# Side-chain changes in a minibinder against a putative SPP1-family phage head-tail adaptor

The target was a putative SPP1-family phage head-tail adaptor from Sphingopyxis, or possibly one domain of it.

Target sequence: MKPFVLDQKITLQRYTATQDEYGEEVRTWTDLGDERAKKFQGRGDERRQAAREQGTKTATFMMHSNARTRGLLVRDRIVHDGANWDITDVSDGSPQRGFLEATATRVVE

Starting binder sequence: SKEEYEFLAKILKRMIKIVTQSLKIVEKINKKKPSPFLTKLARIYVRIADQLTAIYEKVFKLLDSQ

Predicted structure:
Amino acid sequence: MKPFVLDQKITLQRYTATQDEYGEEVRTWTDLGDERAKKFQGRGDERRQAAREQGTKTATFMMHSNARTRGLLVRDRIVHDGANWDITDVSDGSPQRGFLEATATRVVE
Amino acid sequence: SKEEYEFLAKILKRMIKIVTQSLKIVEKINKKKPSPFLTKLARIYVRIADQLTAIYEKVFKLLDSQ
């Protein structure tokens, strides 16, 4: 097993559902904090998505397990490389060596 | 009661995941063929997710603070 270098900086965010002055639901995103991560492009379910487009639409972010990341939820998002990444899965307790993985899809627009 | 709070946090996390996944499906259907029913349903799911998350945050802070 080769060692990992967490060479990417990401920001974790969570939304709160609020209402504007007209009573409409608004999602307001708040920073949870920054983490260092290793990014794996298309690692999860890349067979079909990558075959159509050699893009970075799906990625897996590996980060240290700590108080912040252990609380991460599927409703959360990752800000990385000038884009928002919607989390689709969090590998709860998967890495035995104190790591967590979040699979996310890059939001276009 | 620490073990009970750990179990509760895991349950809340899974409930939030299910509600969020359901919300995404409702929103996808509503984008293709908008309806007042699906719009209302999506709003309900967002509110449920937010309330579950508020409870989850309190439980998680109790566990983390010991």

All structures and changes in binding described here were computed, and none was measured.

## Round 1: K13->R

With K13->R in the binder's first helix, the modelled interface improved. Lysine had hydrogen-bonded to the backbone of target R70 and rested against target L73, whereas arginine kept only the L73 contact. Binder T53, on the second helix, gained packing against target R14 and L73, so the benefit may have been indirect. This variant became the parent sequence.

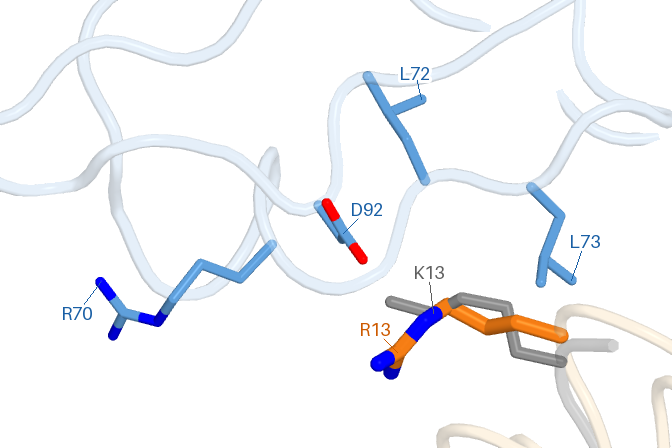
K13->R near target R70, L72, L73 and D92, with the old side chain in gray, the new one in orange and target residues in blue. The close-ups each come from a single predicted structure, whose polar contacts are dashed; the discussion ignores those that don't recur across predictions.

## Round 2: I16->D

Predicted affinity fell sharply with I16->D, and the parent was kept. Binder I16, in the first helix, had lain against L73 and R75 of a target loop. The variant could not be placed on the target with confidence, plausibly because burying a carboxylate in place of a hydrocarbon side chain is costly.

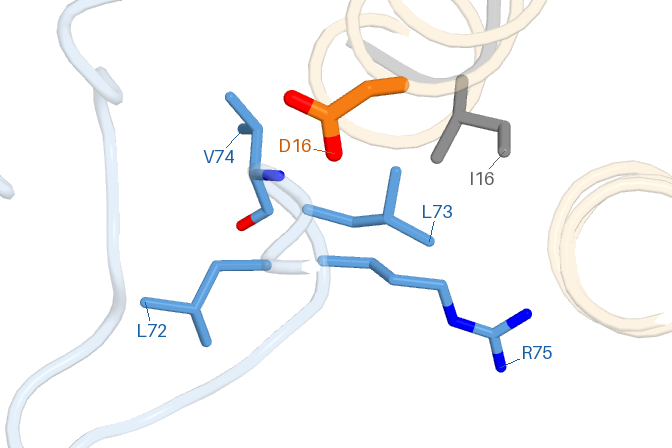
I16->D, laid onto the parent's pose, with target L73, V74 and R75.

## Round 3: D50->K

The second-helix change D50->K came out far behind in the prediction and was dropped. Aspartate had formed a salt bridge with target R75, packed against target T16 and A17, and hydrogen-bonded to the A17 backbone. Lysine retained only that hydrogen bond. The binder shifted, losing the hydrogen bonds from its A49 backbone to target R75 and from its Y56 to the target G71 backbone. Repulsion between lysine and R75 was a likely cause.

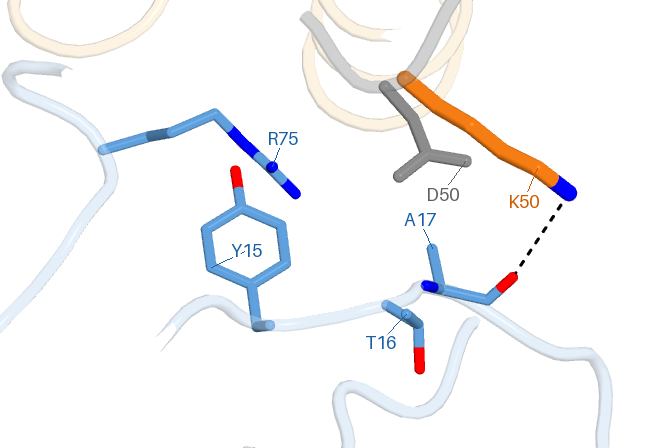
D50->K with target T16, A17 and R75.

## Round 4: E27->K

E27->K, in the first helix, left predicted affinity about the same. Glutamate had paired with target R27, while lysine paired with target E25 and sat close to the like-charged R27. Binder R43 exchanged its salt bridge to target E24 for contact with target Q19, and binder T20 and T53 lost some packing. With both charges on offer, this patch apparently accommodated either partner. The parent stayed in place.

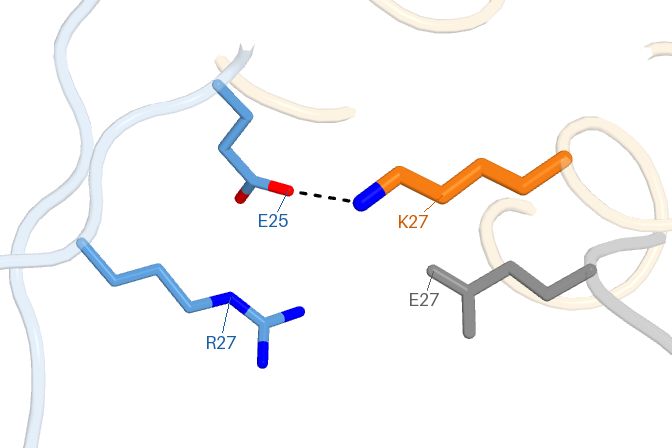
E27->K with target E25 and R27.

## Round 5: K17->Y, R43->M and Y56->M

Combining K17->Y, R43->M and Y56->M made the modelled interface deteriorate greatly, and none was retained. In the parent, first-helix K17 had touched target V74 and formed a salt bridge with target D89. On the second helix, R43 had engaged target E24 and E25, and Y56 had contacted target G71 and L73. No reliable pose emerged for the variant. Removing charge pairs on both helices may have contributed, but the individual effects could not be separated.

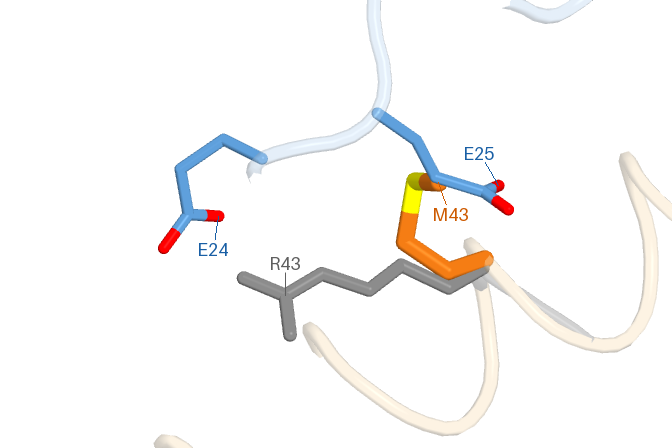
R43->M, laid onto the parent's pose, with target E24 and E25.

## Round 6: K17->N

The K17->N variant was predicted to bind more weakly and was set aside. Asparagine still touched target V74 but, being short and neutral, could not replace the salt bridge to target D89. Binder Y56 also lost its hydrogen bond to the target G71 backbone. The result suggested that a positive charge reaching D89 was useful.

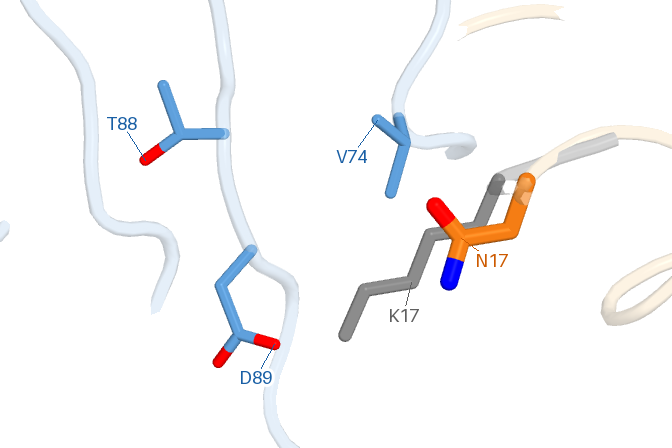
K17->N with target V74, T88 and D89.

## Round 7: D50->N

With D50->N, predicted affinity fell, so aspartate was retained. Asparagine preserved the contacts with target A17, but lost the packing on target T16 and met target R75 through a neutral hydrogen bond instead of a salt bridge. Because the side chains are nearly the same shape, the missing negative charge was the likeliest explanation.

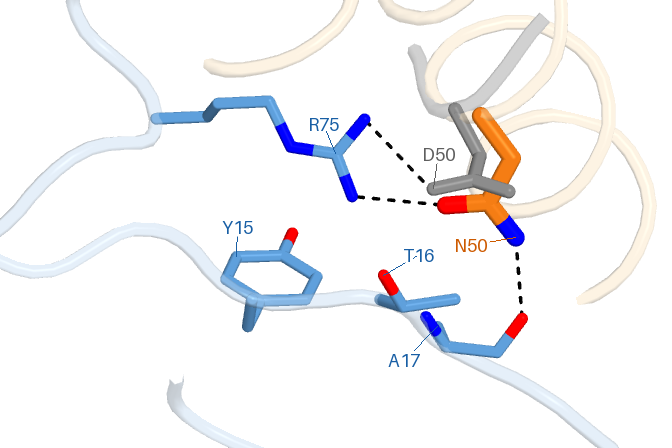
D50->N with target T16, A17 and R75.

## Round 8: K24->L

K24->L, in the first helix, came out behind in the prediction and was not adopted. In the parent, lysine had only grazed the target strand at D86, I87 and T88, and leucine made no consistent contact. Such small contact changes explained little, although lysine may have contributed a longer-range attraction to D86.

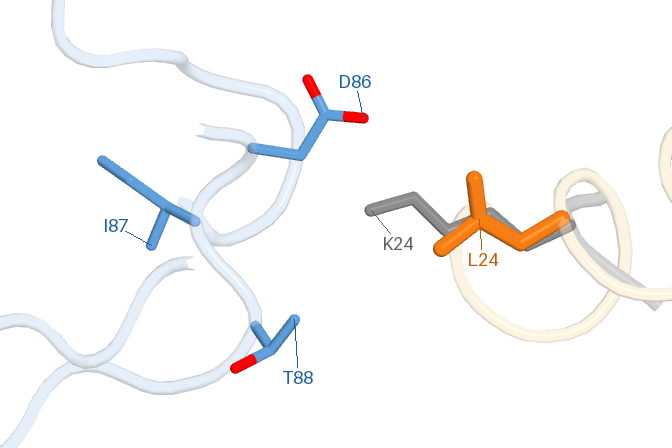
K24->L with target D86, I87 and T88.

## Round 9: K10->E, L23->K and A49->R

The modelled interface deteriorated when K10->E, L23->K and A49->R were made together, and the parent was kept. On the first helix, E10 lost lysine's marginal contact with target D92, while K23 paired with target E25, where leucine had only brushed target Y15 and R27. On the second, R49 contacted target Y15, E25 and R75, but alanine's backbone hydrogen bond to R75 was gone.

Both new positive charges lay near target R27, and R49 was also near target R75. Binder E27 and R43 lost their salt bridges. Crowding of like charges may have outweighed the new contacts, though no single change could be blamed.

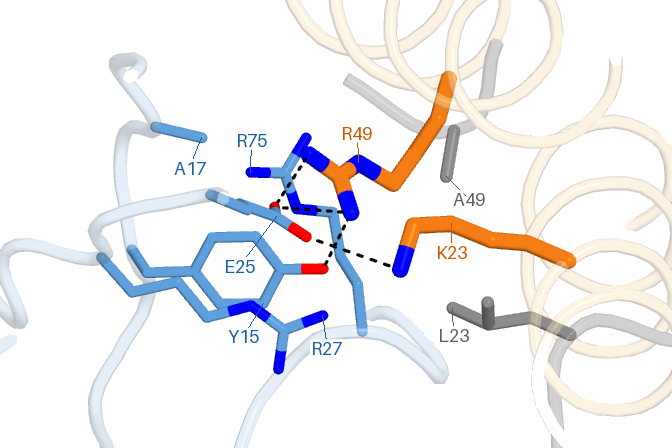
A49->R and L23->K with target Y15, E25, R27 and R75.

## Round 10: K17->L, A49->S and F60->V

A variant carrying K17->L, A49->S and F60->V was predicted to bind much more weakly and was discarded. Binder L17 kept the contact with target V74 but gave up the salt bridge to target D89. Binder S49 added a hydrogen bond to target R75. Second-helix F60 had covered A67, R70 and G71 of a target helix, which the smaller valine no longer reached consistently. Binder R13, D50 and Y56 also lost contacts, while binder V46 gained one with target A17. The losses at positions 17 and 60 were plausible contributors, but were not isolated here.

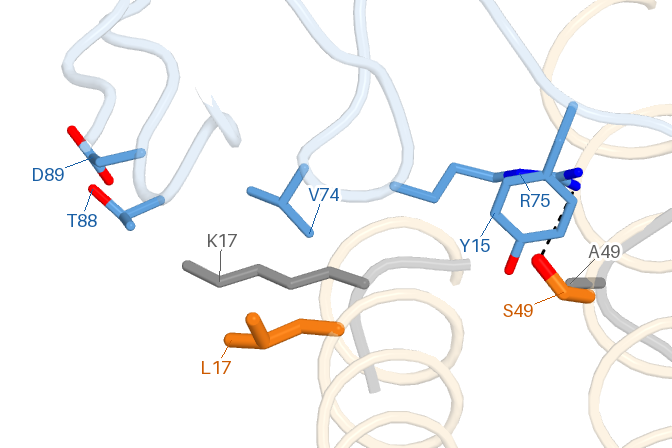
K17->L and A49->S with target V74, R75 and D89.

## Round 11: F60->M

Predicted affinity rose with F60->M, which entered the parent sequence. Methionine packed only against target R70, giving up phenylalanine's contacts with target A67 and G71. Binder V46 gained packing on target R27, and the hydrogen bond from binder Y56 moved from the backbone of target G71 to that of R70. The flexible side chain may have let the second helix settle more favorably, since its own contacts did not explain the gain.

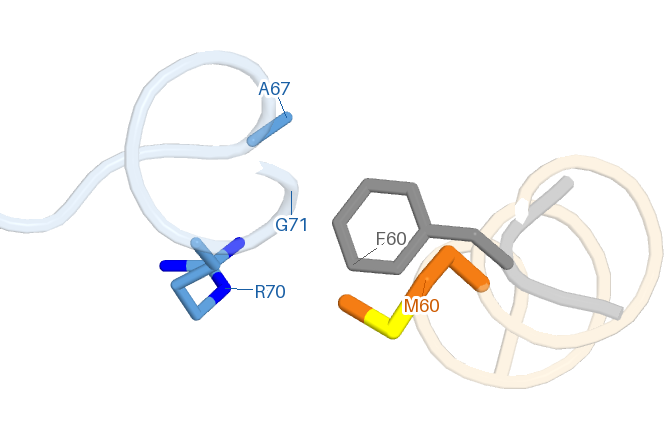
F60->M with target A67, R70 and G71.

## Round 12: D50->E

D50->E came out about level in the prediction, and the parent was unchanged. Glutamate kept the hydrogen bond to the target A17 backbone and packed against target T16 and A17, but lacked the salt bridge to target R75. Binder V46 lost its contact with target R27, and binder A49 its hydrogen bond to R75. Taken with the lysine and asparagine variants, this suggested that negative charge here mattered more than one exact pairing.

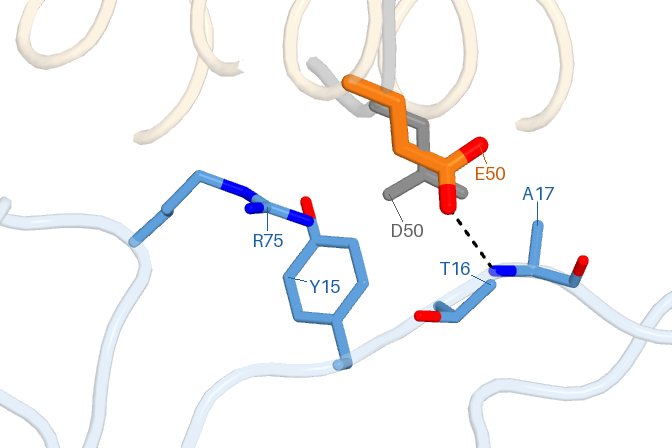
D50->E with target T16, A17 and R75.

## Round 13: Q21->L, K24->R and Y56->F

Together, Q21->L, K24->R and Y56->F came out ahead in the prediction, and all were carried forward. First-helix L21 lightly touched target V74 and T88, where glutamine had made no lasting contact. Binder R24 replaced lysine's glancing contacts with hydrogen bonds to the backbones of target V74 and I87, plus packing and a salt bridge with target D86. Binder F56 still lay against target G71 and L73 but lacked tyrosine's hydrogen bond to the target R70 backbone, which binder R13 now engaged.

Arginine can donate hydrogen bonds in several directions, making R24 an appealing explanation, but it was not tested alone.

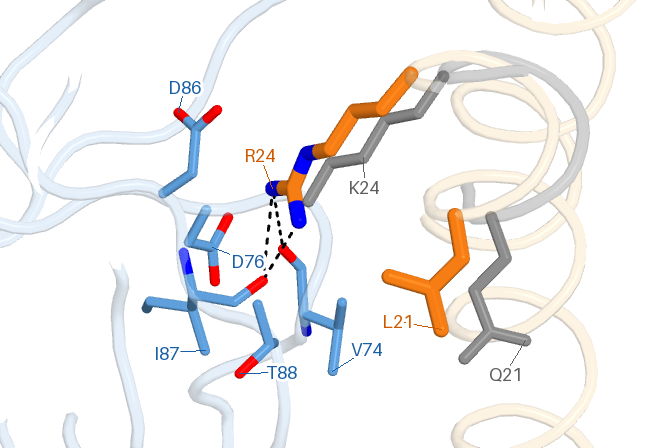
K24->R and Q21->L with target V74, D86, I87 and T88.

## Round 14: E27->F

E27->F caused a large fall in predicted affinity and was not kept. The salt bridge to target R27 gave way to packing on target Q19 and E25. Binder R24 and R43 lost their salt bridges to target D86 and E24, respectively, and binder V46 left target Y15. As lysine had been tolerated in an earlier parent, the problem was probably a bulky, uncharged ring in a charged patch.

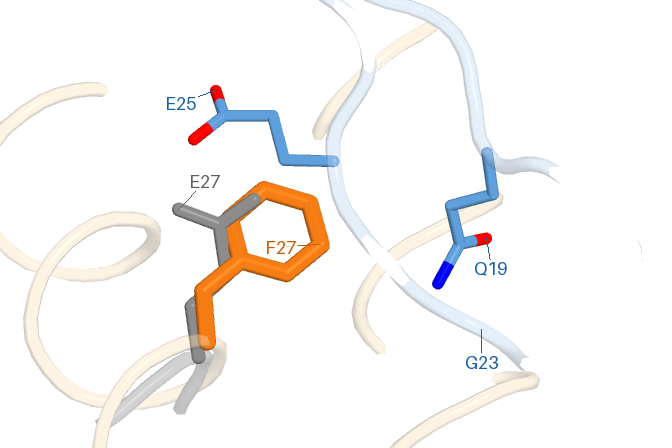
E27->F with target Q19, G23 and E25, the parent binder being laid onto the new pose.

## Round 15: I16->Y

The modelled interface deteriorated severely with I16->Y, so isoleucine stayed. Its packing against target L73 and R75 had no clear counterpart in the variant, whose placement was uncertain. Tyrosine may have been too large, and together with the aspartate result this pointed to a snug, nonpolar site.

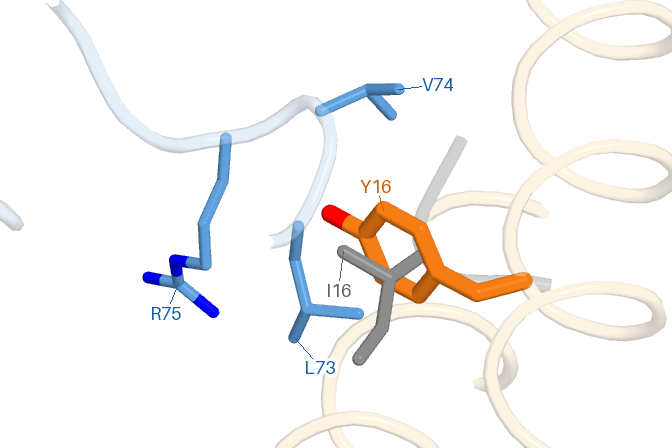
I16->Y with target L73, V74 and R75.

## Round 16: R13->E

R13->E was predicted to bind far more weakly and was dropped. Arginine had packed against target L73 and hydrogen-bonded to the target R70 backbone, whereas the variant yielded no dependable pose. Glutamate is shorter and cannot donate a hydrogen bond to a backbone carbonyl, which may explain why the site preferred lysine or arginine.

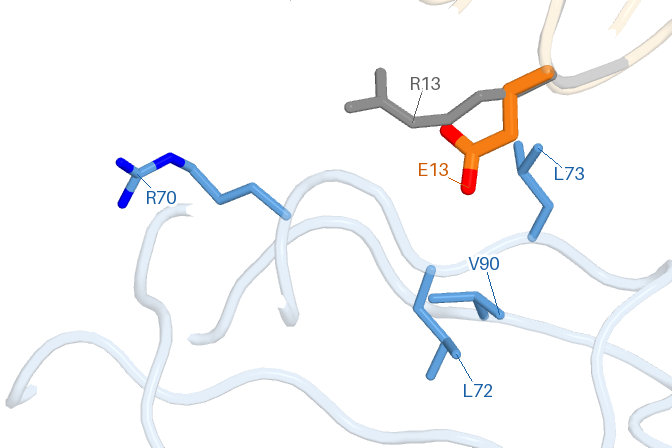
R13->E, laid onto the parent's pose, with target R70, L72 and L73.

## The resulting design

The best design, from round 13, carried K13->R, Q21->L, K24->R, Y56->F and F60->M. It was predicted to bind much more tightly than the starting binder, with a confidently modelled interface.

Final binder sequence: SKEEYEFLAKILRRMIKIVTLSLRIVEKINKKKPSPFLTKLARIYVRIADQLTAIFEKVMKLLDSQ

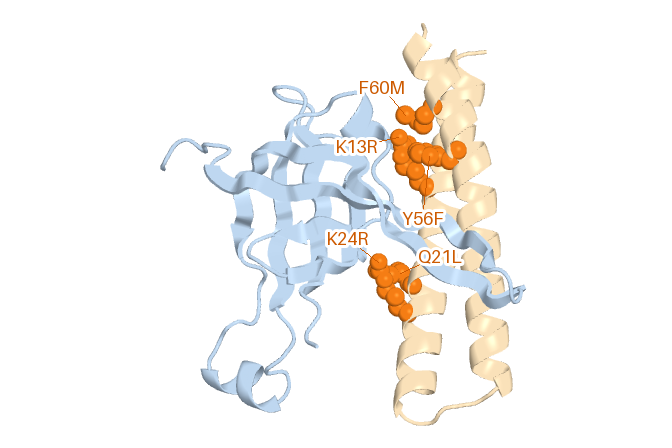
The whole final complex, with the target in pale blue, the binder in pale orange and the changed side chains as orange spheres.

## What the predictions favored

The interface centered on the target's L73–R75 loop, contacted by binder positions 13, 16, 17, 20, 24, 49, 50, 53 and 56. The predictions favored a compact hydrophobe at binder 16, arginine at 13, a positive charge at 17 facing target D89, and an acid at 50 near target R75. Arginine at 24, reaching target D86, was favored as part of a set with L21 and F56. Methionine at 60 suited the surface at target R70.

At the periphery, binder R43, R47 and E57 paired with target E24, E25 and R14, respectively, and binder position 27 tolerated either charge. The predictions argued against aspartate or tyrosine at binder 16, an acid at 13, an aromatic ring at 27, leucine at 24, and loss of the charge at 17 or 50. Crowding positive side chains around target R27 and R75 also appeared unfavorable.